# Interface edits in a nanobody modelled against a deazaflavin-dependent oxidoreductase

## The starting interface

The starting design was a 118-residue nanobody (VHH) that sat against its target mainly through the third complementarity-determining loop, CDR3. The target was a nitroreductase family deazaflavin-dependent oxidoreductase from the Terrabacteria group. All structures and binding effects described here were computed, and experiments might show something different.

Target sequence: MTTLDPALASEQYGYLTTTGRTSGEPREIEIWFALEGSVVYVMSGGRDQSHWVRNLLAEPRVSMRIGETTFTAVARLVEAETDEDALVRRLLLAKYAPGHEGDLSEWGRRSLPVAIEVELVG

Starting nanobody sequence: EVQLVESGGGLVQPGGSLTLSCAASGFNFRFDSMAWYRQAPGKKRELVAGITSDGSTNYMDSVKGRFTISRDNAKNSVYLQMNSLRAEDTAVYYCAALNEGNGVPIYWGQGTLVTVSS

Modelled complex:
């Protein structure tokens, strides 16, 4: 099964687990996300210097929990200046900017988009 | 509930030093990135210094070499040592807990005022 319940789109956070690139140990982070079909989009304000991004570049198989649903996925970077790149930025700003205290426009412009393609829903 | 409480602000002369502290409660401090932001009157709130859960640091250019961010996970605290203070460092300083994934602030303290004046 590769389809997530659309109701999960309203959850505030996802919990992404990557494999530590040095330790081999699971590393879980809390992260903003947007659902688009069978893809979960996230962005890194630390870009490719974030540990979780460097982890998934070394091991792209990840797992994620949204609400009470846990699934495995394959992560990939979203290519800059593509329609997908623009979509990710738009989706995340639309979901999170209305409730956020502060200006997210720089974050939305500078961050590195990542696509988490759902593989198996547990 | 999550709370961030800053302390250590005050009036100081140019060239002086000041240490800000932020006590955190209500979440697992060791897993979150923390940062100090500041906001001067009429200006946007800007990132001053950040520290990741594993202790990696970053600084805005104008404070490099003068400010040091640190954290003590056992005390759930983050600190900003400010040396060689200048008039342009005058601002309200805010502690923030950042979403380590996104790198955005999700919790804020109420702020502590630092005034640098002769």
């Amino acid at each position: 099964m590769t389809t997530l319940d659309p109701a999960l789109a309203s959850e505030q956070y996802g919990y992404l687990t990557t494999t530590g690139r040095t330790s081999g140990e699971p590393r879980e982070i809390e992260i903003w996300f947007a659902l688009e079909g069978s893809v979960v989009y996230v962005m890194s304000g630390g870009r490719d210097q974030s540990h979780w991004v460097r982890n998934l570049l070394a091991e792209p198989r990840v797992s994620m929990r949204i609400g009470e649903t846990t699934f495995t996925a394959v992560a990939r970077l979203v290519e800059a200046e593509t329609d997908e790149d623009a979509l990710v930025r738009r989706l995340l700003l639309a979901k999170y900017a209305p409730g956020h205290e502060g200006d997210l426009s720089e974050w939305g412009r500078r961050s590195l988009p990542v696509a988490i393609e759902v593989e198996l829903v547990g | 509930e999550v709370q961030l409480v800053e302390s250590g602000g005050g009036l100081v002369q140019p060239g002086g030093s000041l240490t800000l502290s932020c006590a955190a409660s209500g979440f697992n401090f060791r897993f979150d990135s923390m940062a100090w932001y500041r906001q001067a009157p009429g200006k946007k709130r800007e990132l001053v210094a950040g520290i990741t859960s594993d202790g990696s640091t970053n600084y805005m250019d104008s404070v490099k070499g003068r400010f040091t961010i640190s954290r003590d996970n056992a005390k759930n605290s983050v600190y900003l040592q400010m040396n060689s203070l200048r008039a342009e460092d005058t601002a309200v300083y805010y502690c923030a807990a950042l979403n380590e994934g996104n790198g955005v602030p999700i919790y804020w303290g109420q702020g502590t005022l630092v005034t640098v004046s002769s």

Residues are numbered sequentially along each chain, without an antibody numbering scheme. In CDR3, binder Asn99 hydrogen bonded to the backbone of target Glu30, and the backbone of binder Gly101 to target Trp52. Binder Asn102 and Val104 both rested against target Trp32 and Trp107. From CDR2, binder Asp54 lay against target His51 and formed a hydrogen bond with it.

## CDR3 along the target strand and tryptophans

Round 1 paired Glu100Asn with Pro105Val, and predicted binding was essentially unchanged. Binder Glu100 had only grazed target Trp52, and the asparagine made similarly light contact with Trp52 and target Ile29. At binder position 105, a glancing contact with target His100 became a backbone hydrogen bond. The separate effects of the edits were unknown, and the starting design remained the parent, the best design so far and the basis for the next round.

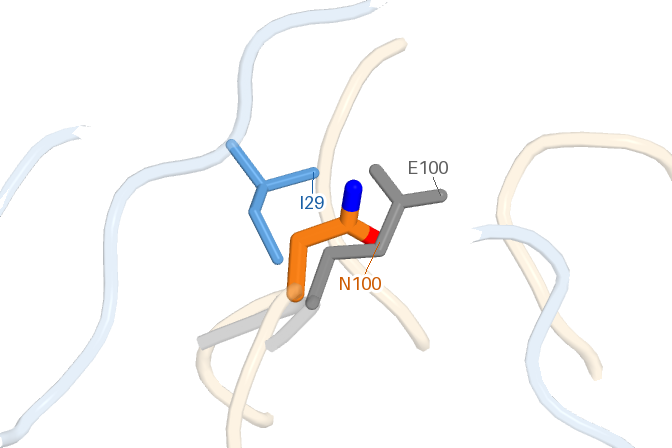
Glu100Asn beside target Ile29, with the old side chain in gray, the new one in orange and the target in blue. In every panel, a dashed line is a polar contact in that particular model; the text goes by what most predictions agree on, which may be fewer bonds.

In round 2, Asn102Trp scored below the parent. Besides lying against the two tryptophans, the asparagine had hydrogen bonded to the backbone of target Trp32, while its own backbone bonded to target Trp107 and the Gly45 backbone. The variant could not be placed reliably on the target. A bulky indole probably did not suit a site fitted closely around a small amide.

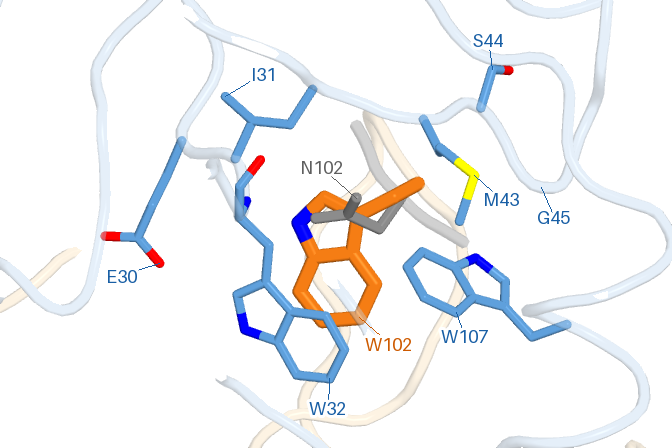
Asn102Trp among target Trp32, Met43, Gly45 and Trp107.

Val104Arg, in round 3, was predicted to impair binding. The valine had offered a compact nonpolar surface to target Trp32, in a loop, and Trp107, in a helix. With arginine, no dependable pose emerged, which suggested that a long, charged side chain was a poor partner for these rings at this position.

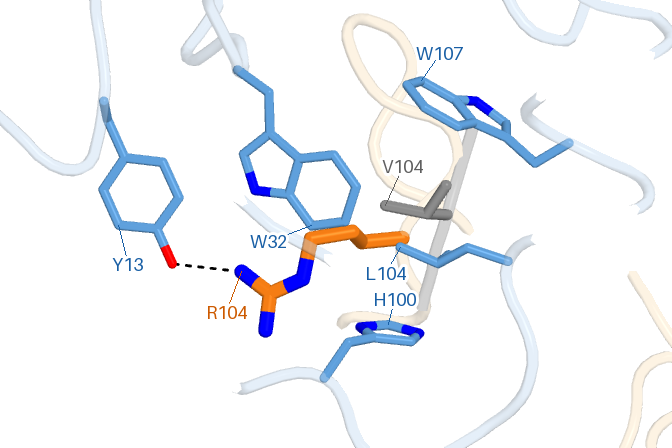
Val104Arg with target Trp32, Leu104 and Trp107.

Round 4 introduced Asn99Gly, and the modelled interaction got stronger. The glycine gave up the hydrogen bond to the backbone of Glu30, on a target strand, and made no lasting contact of its own. However, the nanobody shifted, and its framework residue Arg45 gained a salt bridge with target Glu101. The benefit may have come from this repositioning, which a more flexible loop could have allowed. This variant became the parent.

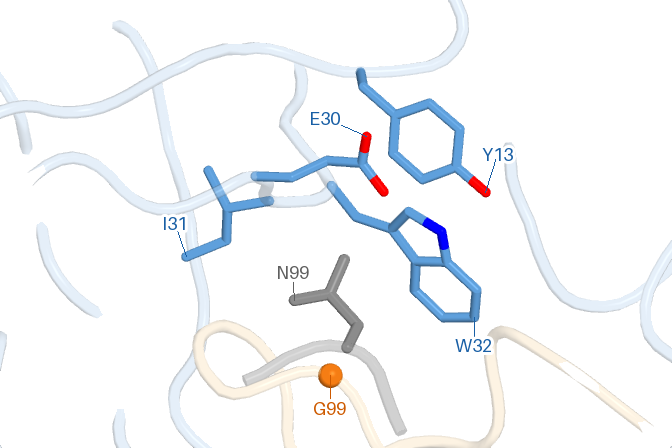
Asn99Gly near target Tyr13, Glu30, Ile31 and Trp32.

## The CDR3 tip and its neighbours

In round 5, Gly101Ile scored far below the new parent. The glycine's backbone had hydrogen bonded to Trp52, which sits in a target helix, whereas the isoleucine variant had no well-defined position on the target. Glycine permits close approach and backbone angles that other residues resist, and a branched side chain could have interfered with either.

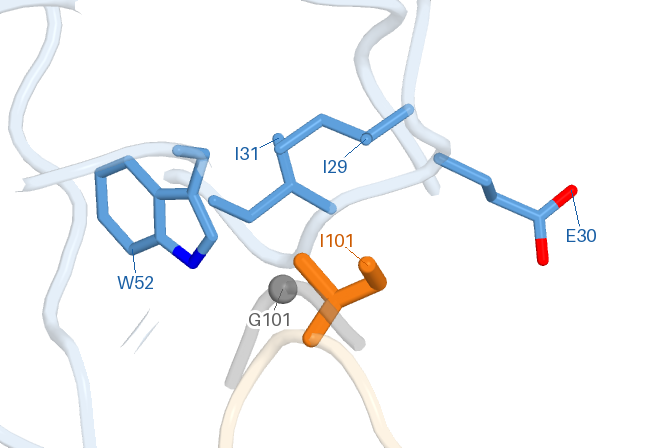
Gly101Ile beside target Ile29, Ile31 and Trp52.

Round 6 tested Gly101Phe, which was expected to hurt binding severely. An aromatic ring might in principle have stacked against target Trp52, but the backbone hydrogen bond to that residue gave way to an uncertain arrangement of the two proteins. Space or loop shape seemed to matter more here than added hydrophobic surface.

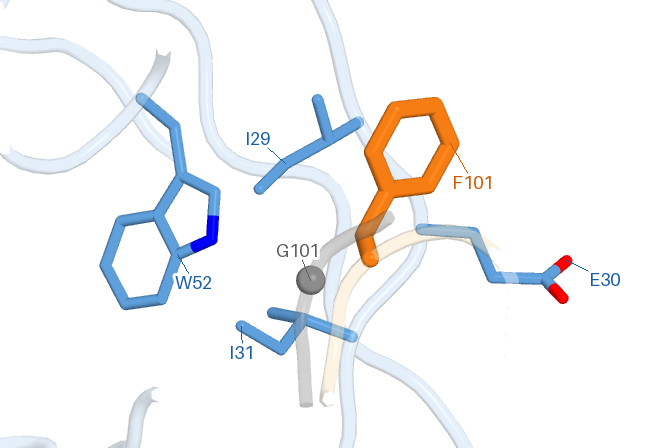
Gly101Phe with target Ile29, Glu30, Ile31 and Trp52.

With Pro105Gly in round 7, the modelled interaction became much weaker. The proline had only brushed target His100, so direct contact did not explain why the variant lacked a settled pose. Proline restricts the backbone while glycine frees it, and the loop may have needed that restraint to present neighbouring binder Val104 to the target.

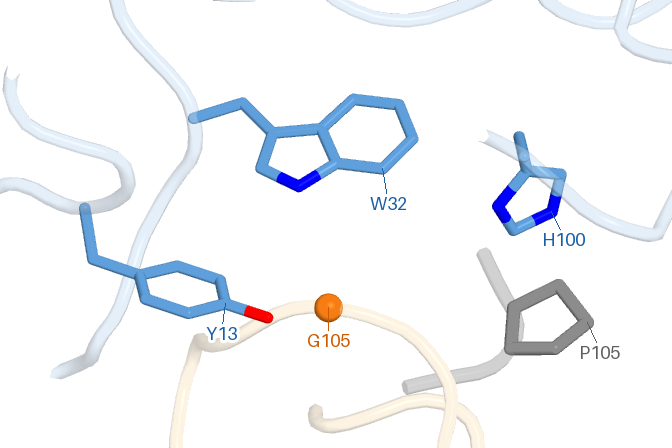
Pro105Gly laid onto the parent's pose, with target Tyr13, Trp32 and His100.

Asn102Asp, the edit in round 8, was predicted to impair binding greatly. In this parent, the asparagine hydrogen bonded to the backbones of both target Trp32 and Met43, and it kept its contacts with target Gly45 and Trp107. The aspartate variant yielded no trustworthy complex. Aspartate is nearly the same size but lacks the amide hydrogens that can be donated to backbone carbonyls, and its negative charge would probably be costly beside them.

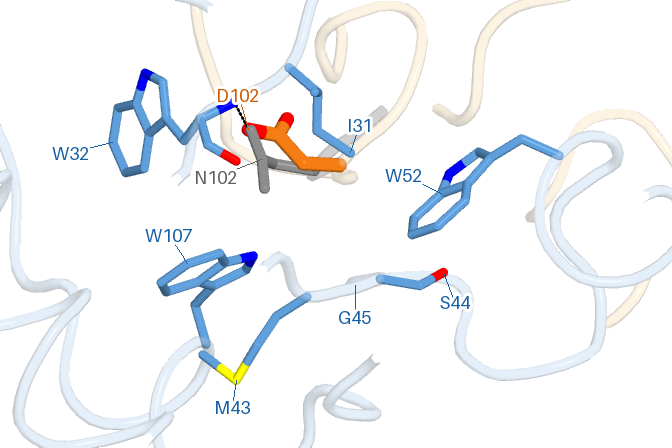
Asn102Asp among target Trp32, Met43, Gly45 and Trp107.

Round 9 made the edit Val104Ser and scored far below the parent. Where valine had nestled against target Trp32 and Trp107, serine left the binding geometry unresolved. Its small, polar side chain presumably covered too little of the rings and brought a hydroxyl into a nonpolar site.

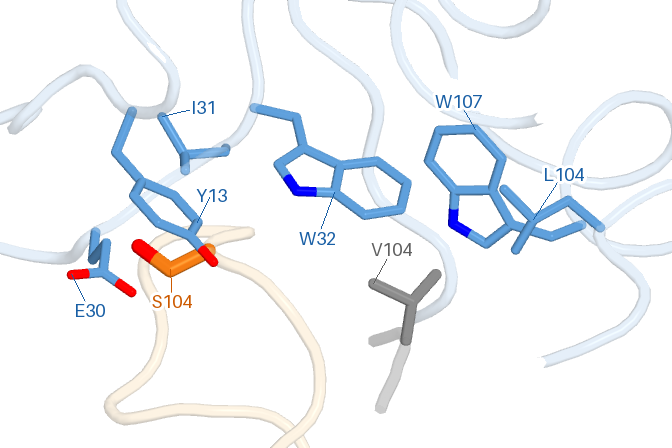
Val104Ser superimposed on the parent's pose, with target Trp32, Leu104 and Trp107.

Val104Ala and Pro105Leu came together in round 10, and the pair was expected to hurt binding substantially. Neither the packing against the target tryptophans nor the faint contact with target His100 could be followed in the variant, whose placement was unreliable. Alanine removed nonpolar surface and leucine removed the proline's restraint, so either edit or both could have been responsible.

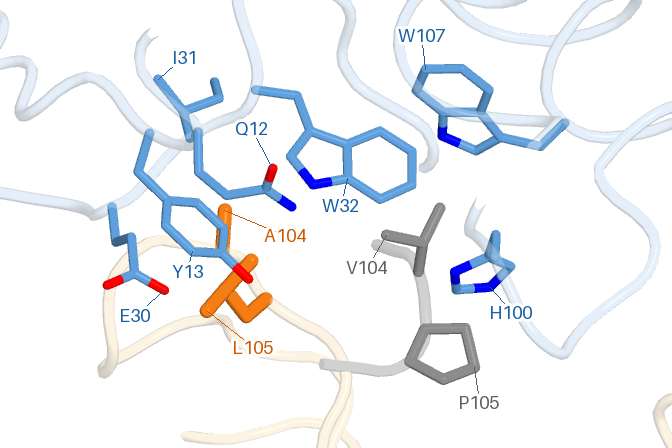
Val104Ala and Pro105Leu laid onto the parent's pose, near target Trp32, His100 and Trp107.

Round 11 repeated Asn102Trp, now with glycine at binder position 99, and the modelled interaction weakened sharply. The asparagine's bonds to the target backbone at Trp32 and Met43 had no identifiable replacement, because the variant again found no convincing pose. The shift in round 4 had apparently not made this site receptive to a large ring.

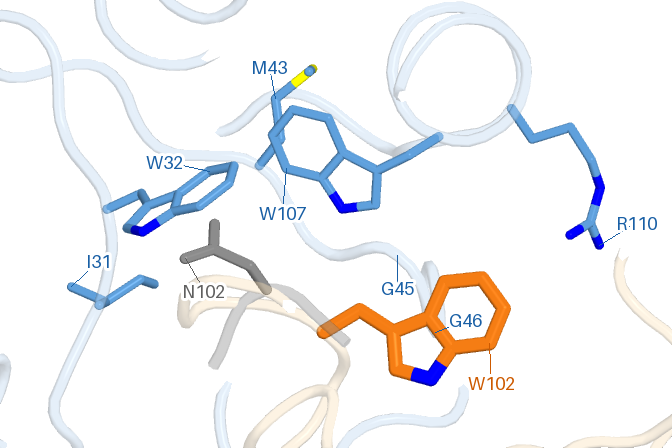
Asn102Trp with target Trp32, Met43, Gly45, Gly46, Trp107 and Arg110.

In round 12, the combination of Glu100Thr and Gly101Trp scored far below the parent. Binder Glu100 had lain against target Ile29, and the backbones at both edited positions had hydrogen bonded to target Trp52. No clear interface was obtained afterwards. The earlier edits at position 101 made the tryptophan a plausible cause, but the threonine's contribution was not separated.

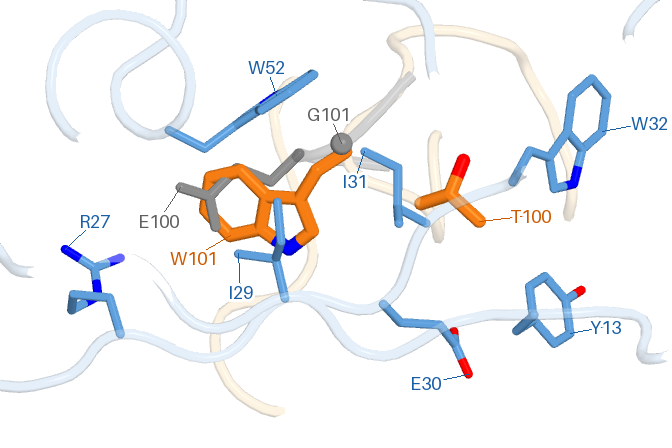
Glu100Thr and Gly101Trp beside target Ile29, Glu30, Ile31 and Trp52.

Gly101Val followed in round 13 and was predicted to impair binding heavily. Valine was smaller than the previous replacements, yet it too exchanged a defined backbone bond to target Trp52 for an uncertain pose. This supported the inference that the position needed glycine's size or backbone freedom. The Asn99Gly design remained the parent.

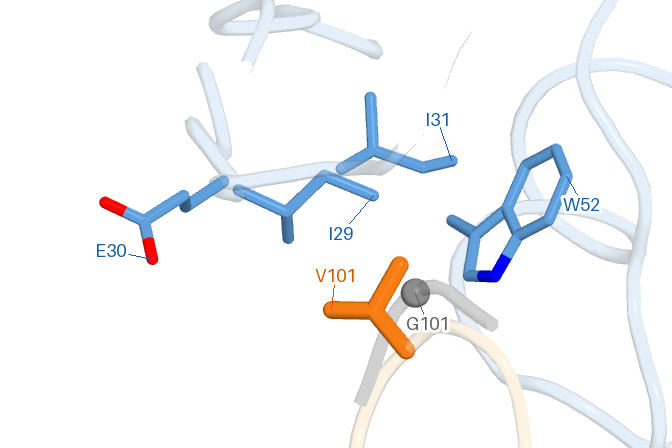
Gly101Val near target Ile29, Ile31 and Trp52.

## The CDR3 flanks, near target His100 and Trp52

Round 14 tested Pro105Ile, which was expected to help binding. The proline's light touch on target His100 became a backbone hydrogen bond, while the nanobody moved and lost the salt bridge between its Arg45 and target Glu101. Unlike proline, isoleucine has a backbone NH, and its branch at the beta carbon may have kept the loop restrained. Valine had made a backbone bond to the same residue in round 1 with no net gain, though alongside another edit, so the bond alone was an uncertain explanation. The new parent carried Gly99 and Ile105.

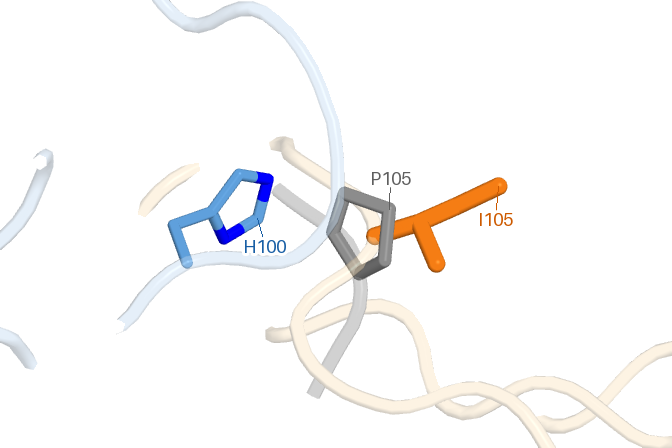
Pro105Ile beside target His100.

After Ile105Leu in round 15, the modelled interaction was far weaker. Leucine has the same backbone groups that had let isoleucine bond to target His100, but the variant could not be positioned with any certainty. Because these side chains are isomers, the result pointed to shape, possibly branching next to the backbone, over hydrophobicity alone.

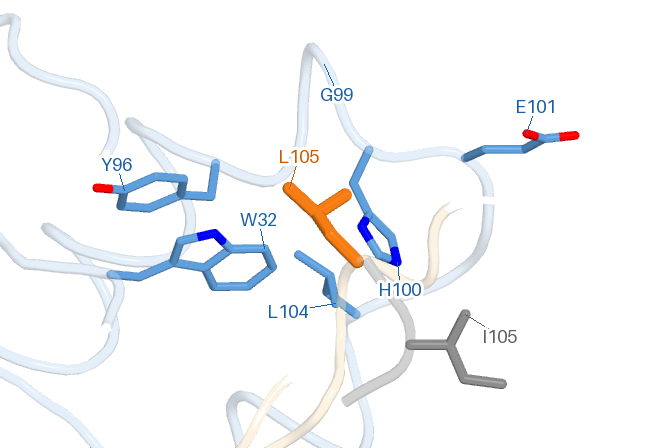
Ile105Leu superimposed on the parent's pose, with target Trp32, His100, Glu101 and Leu104.

Glu100Phe, in round 16, scored far below the parent. The glutamate only skimmed target Trp52 in this pose, and the phenylalanine variant had no reliable binding mode. So slight a contact did not account for the large drop, although the ring may have crowded the interface or altered the loop.

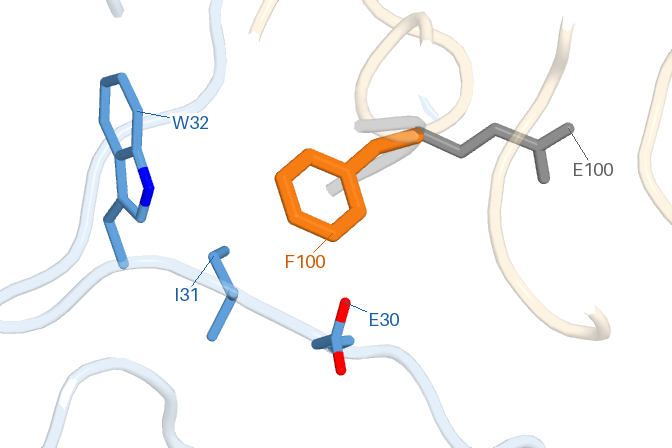
Glu100Phe laid onto the parent's pose, with target Glu30, Ile31 and Trp32.

In round 17, Val104Pro was predicted to impair binding severely. The valine had still been seated against target Trp32 and Trp107, and no credible complex emerged with proline. Although also small and nonpolar, proline fixes a backbone angle and removes the NH, which may have distorted this part of CDR3.

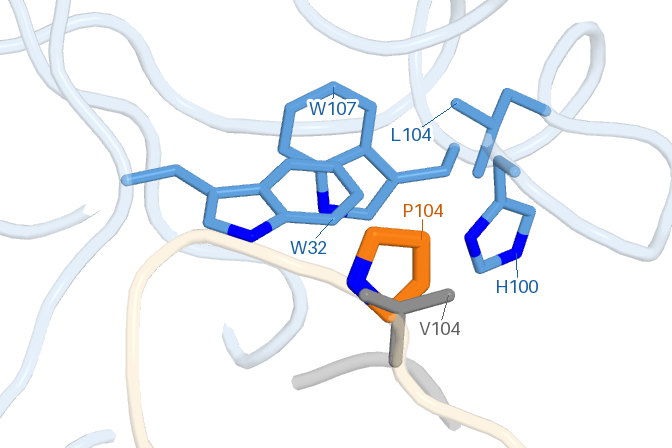
Val104Pro among target Trp32, His100, Leu104 and Trp107.

## CDR1 and CDR3 around target Glu30

Round 18 combined Asp32Tyr in CDR1 with Gly99Asn in CDR3, and the modelled interaction got much stronger. Binder Asp32 had held a negative charge close to target Glu30. The tyrosine removed that likely repulsion, lay against Glu30, and hydrogen bonded to both it and target Tyr13. Binder Asn99, replacing a glycine with no stable contact, bonded to the backbone and side chain of the same glutamate. Binder Asn28 also gained hydrogen bonds to target Tyr15 and Glu30.

Both edits were kept, and neither could be credited alone. Since removing Asn99 had been favorable in round 4, its value probably depended on the surrounding residues.

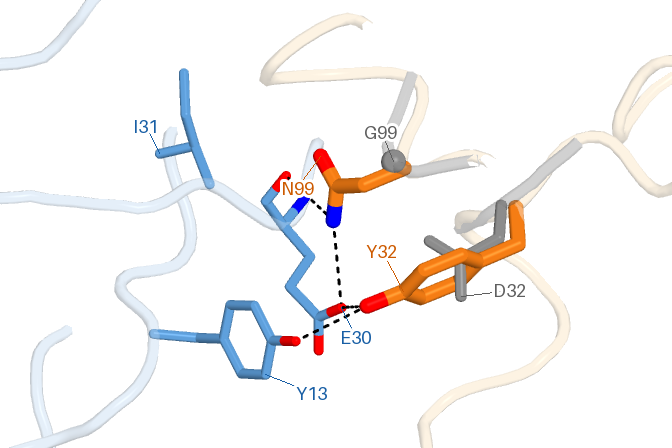
Asp32Tyr and Gly99Asn with target Tyr13, Glu30 and Ile31.

## The interface as a whole

The round 18 design was the best of the series and scored far above the start, with a well-defined predicted interface. Because position 99 had returned to asparagine, it differed from the start only by Asp32Tyr and Pro105Ile.

Final nanobody sequence: EVQLVESGGGLVQPGGSLTLSCAASGFNFRFYSMAWYRQAPGKKRELVAGITSDGSTNYMDSVKGRFTISRDNAKNSVYLQMNSLRAEDTAVYYCAALNEGNGVIIYWGQGTLVTVSS

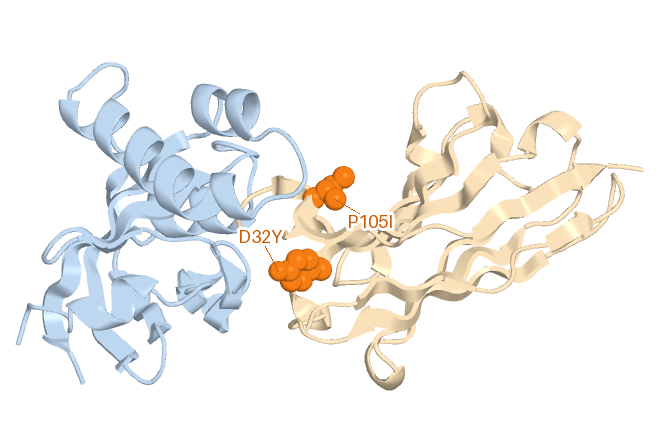
The final complex, with the target in pale blue, the binder in pale orange and the side chains that differ from the start as orange spheres.

Several unedited residues also made contact in this model. In CDR1, binder Arg30 formed a salt bridge with target Glu28, and binder Phe31 covered target Tyr15 and the strand from Glu28 to Glu30. In CDR3, binder Ile106 lay against target Tyr13 and Trp32, and binder Tyr107 hydrogen bonded to that same tyrosine.

Overall, the predictions favored a binder with glycine at 101 to approach target Trp52, asparagine at 102 to bond with the target backbone, and valine at 104 to meet target Trp32, Leu104 and Trp107. At binder position 105 they preferred isoleucine and accepted proline, perhaps for loop shape, since Ile105 was not among the main final contacts. Around target Glu30, they favored neutral hydrogen-bonding side chains, binder Tyr32 together with Asn99, over the pairing of aspartate and glycine. On the binder, they disfavored phenylalanine at 100, branched or aromatic side chains at 101, bulk or negative charge at 102, polar residues or proline at 104, and glycine or leucine at 105.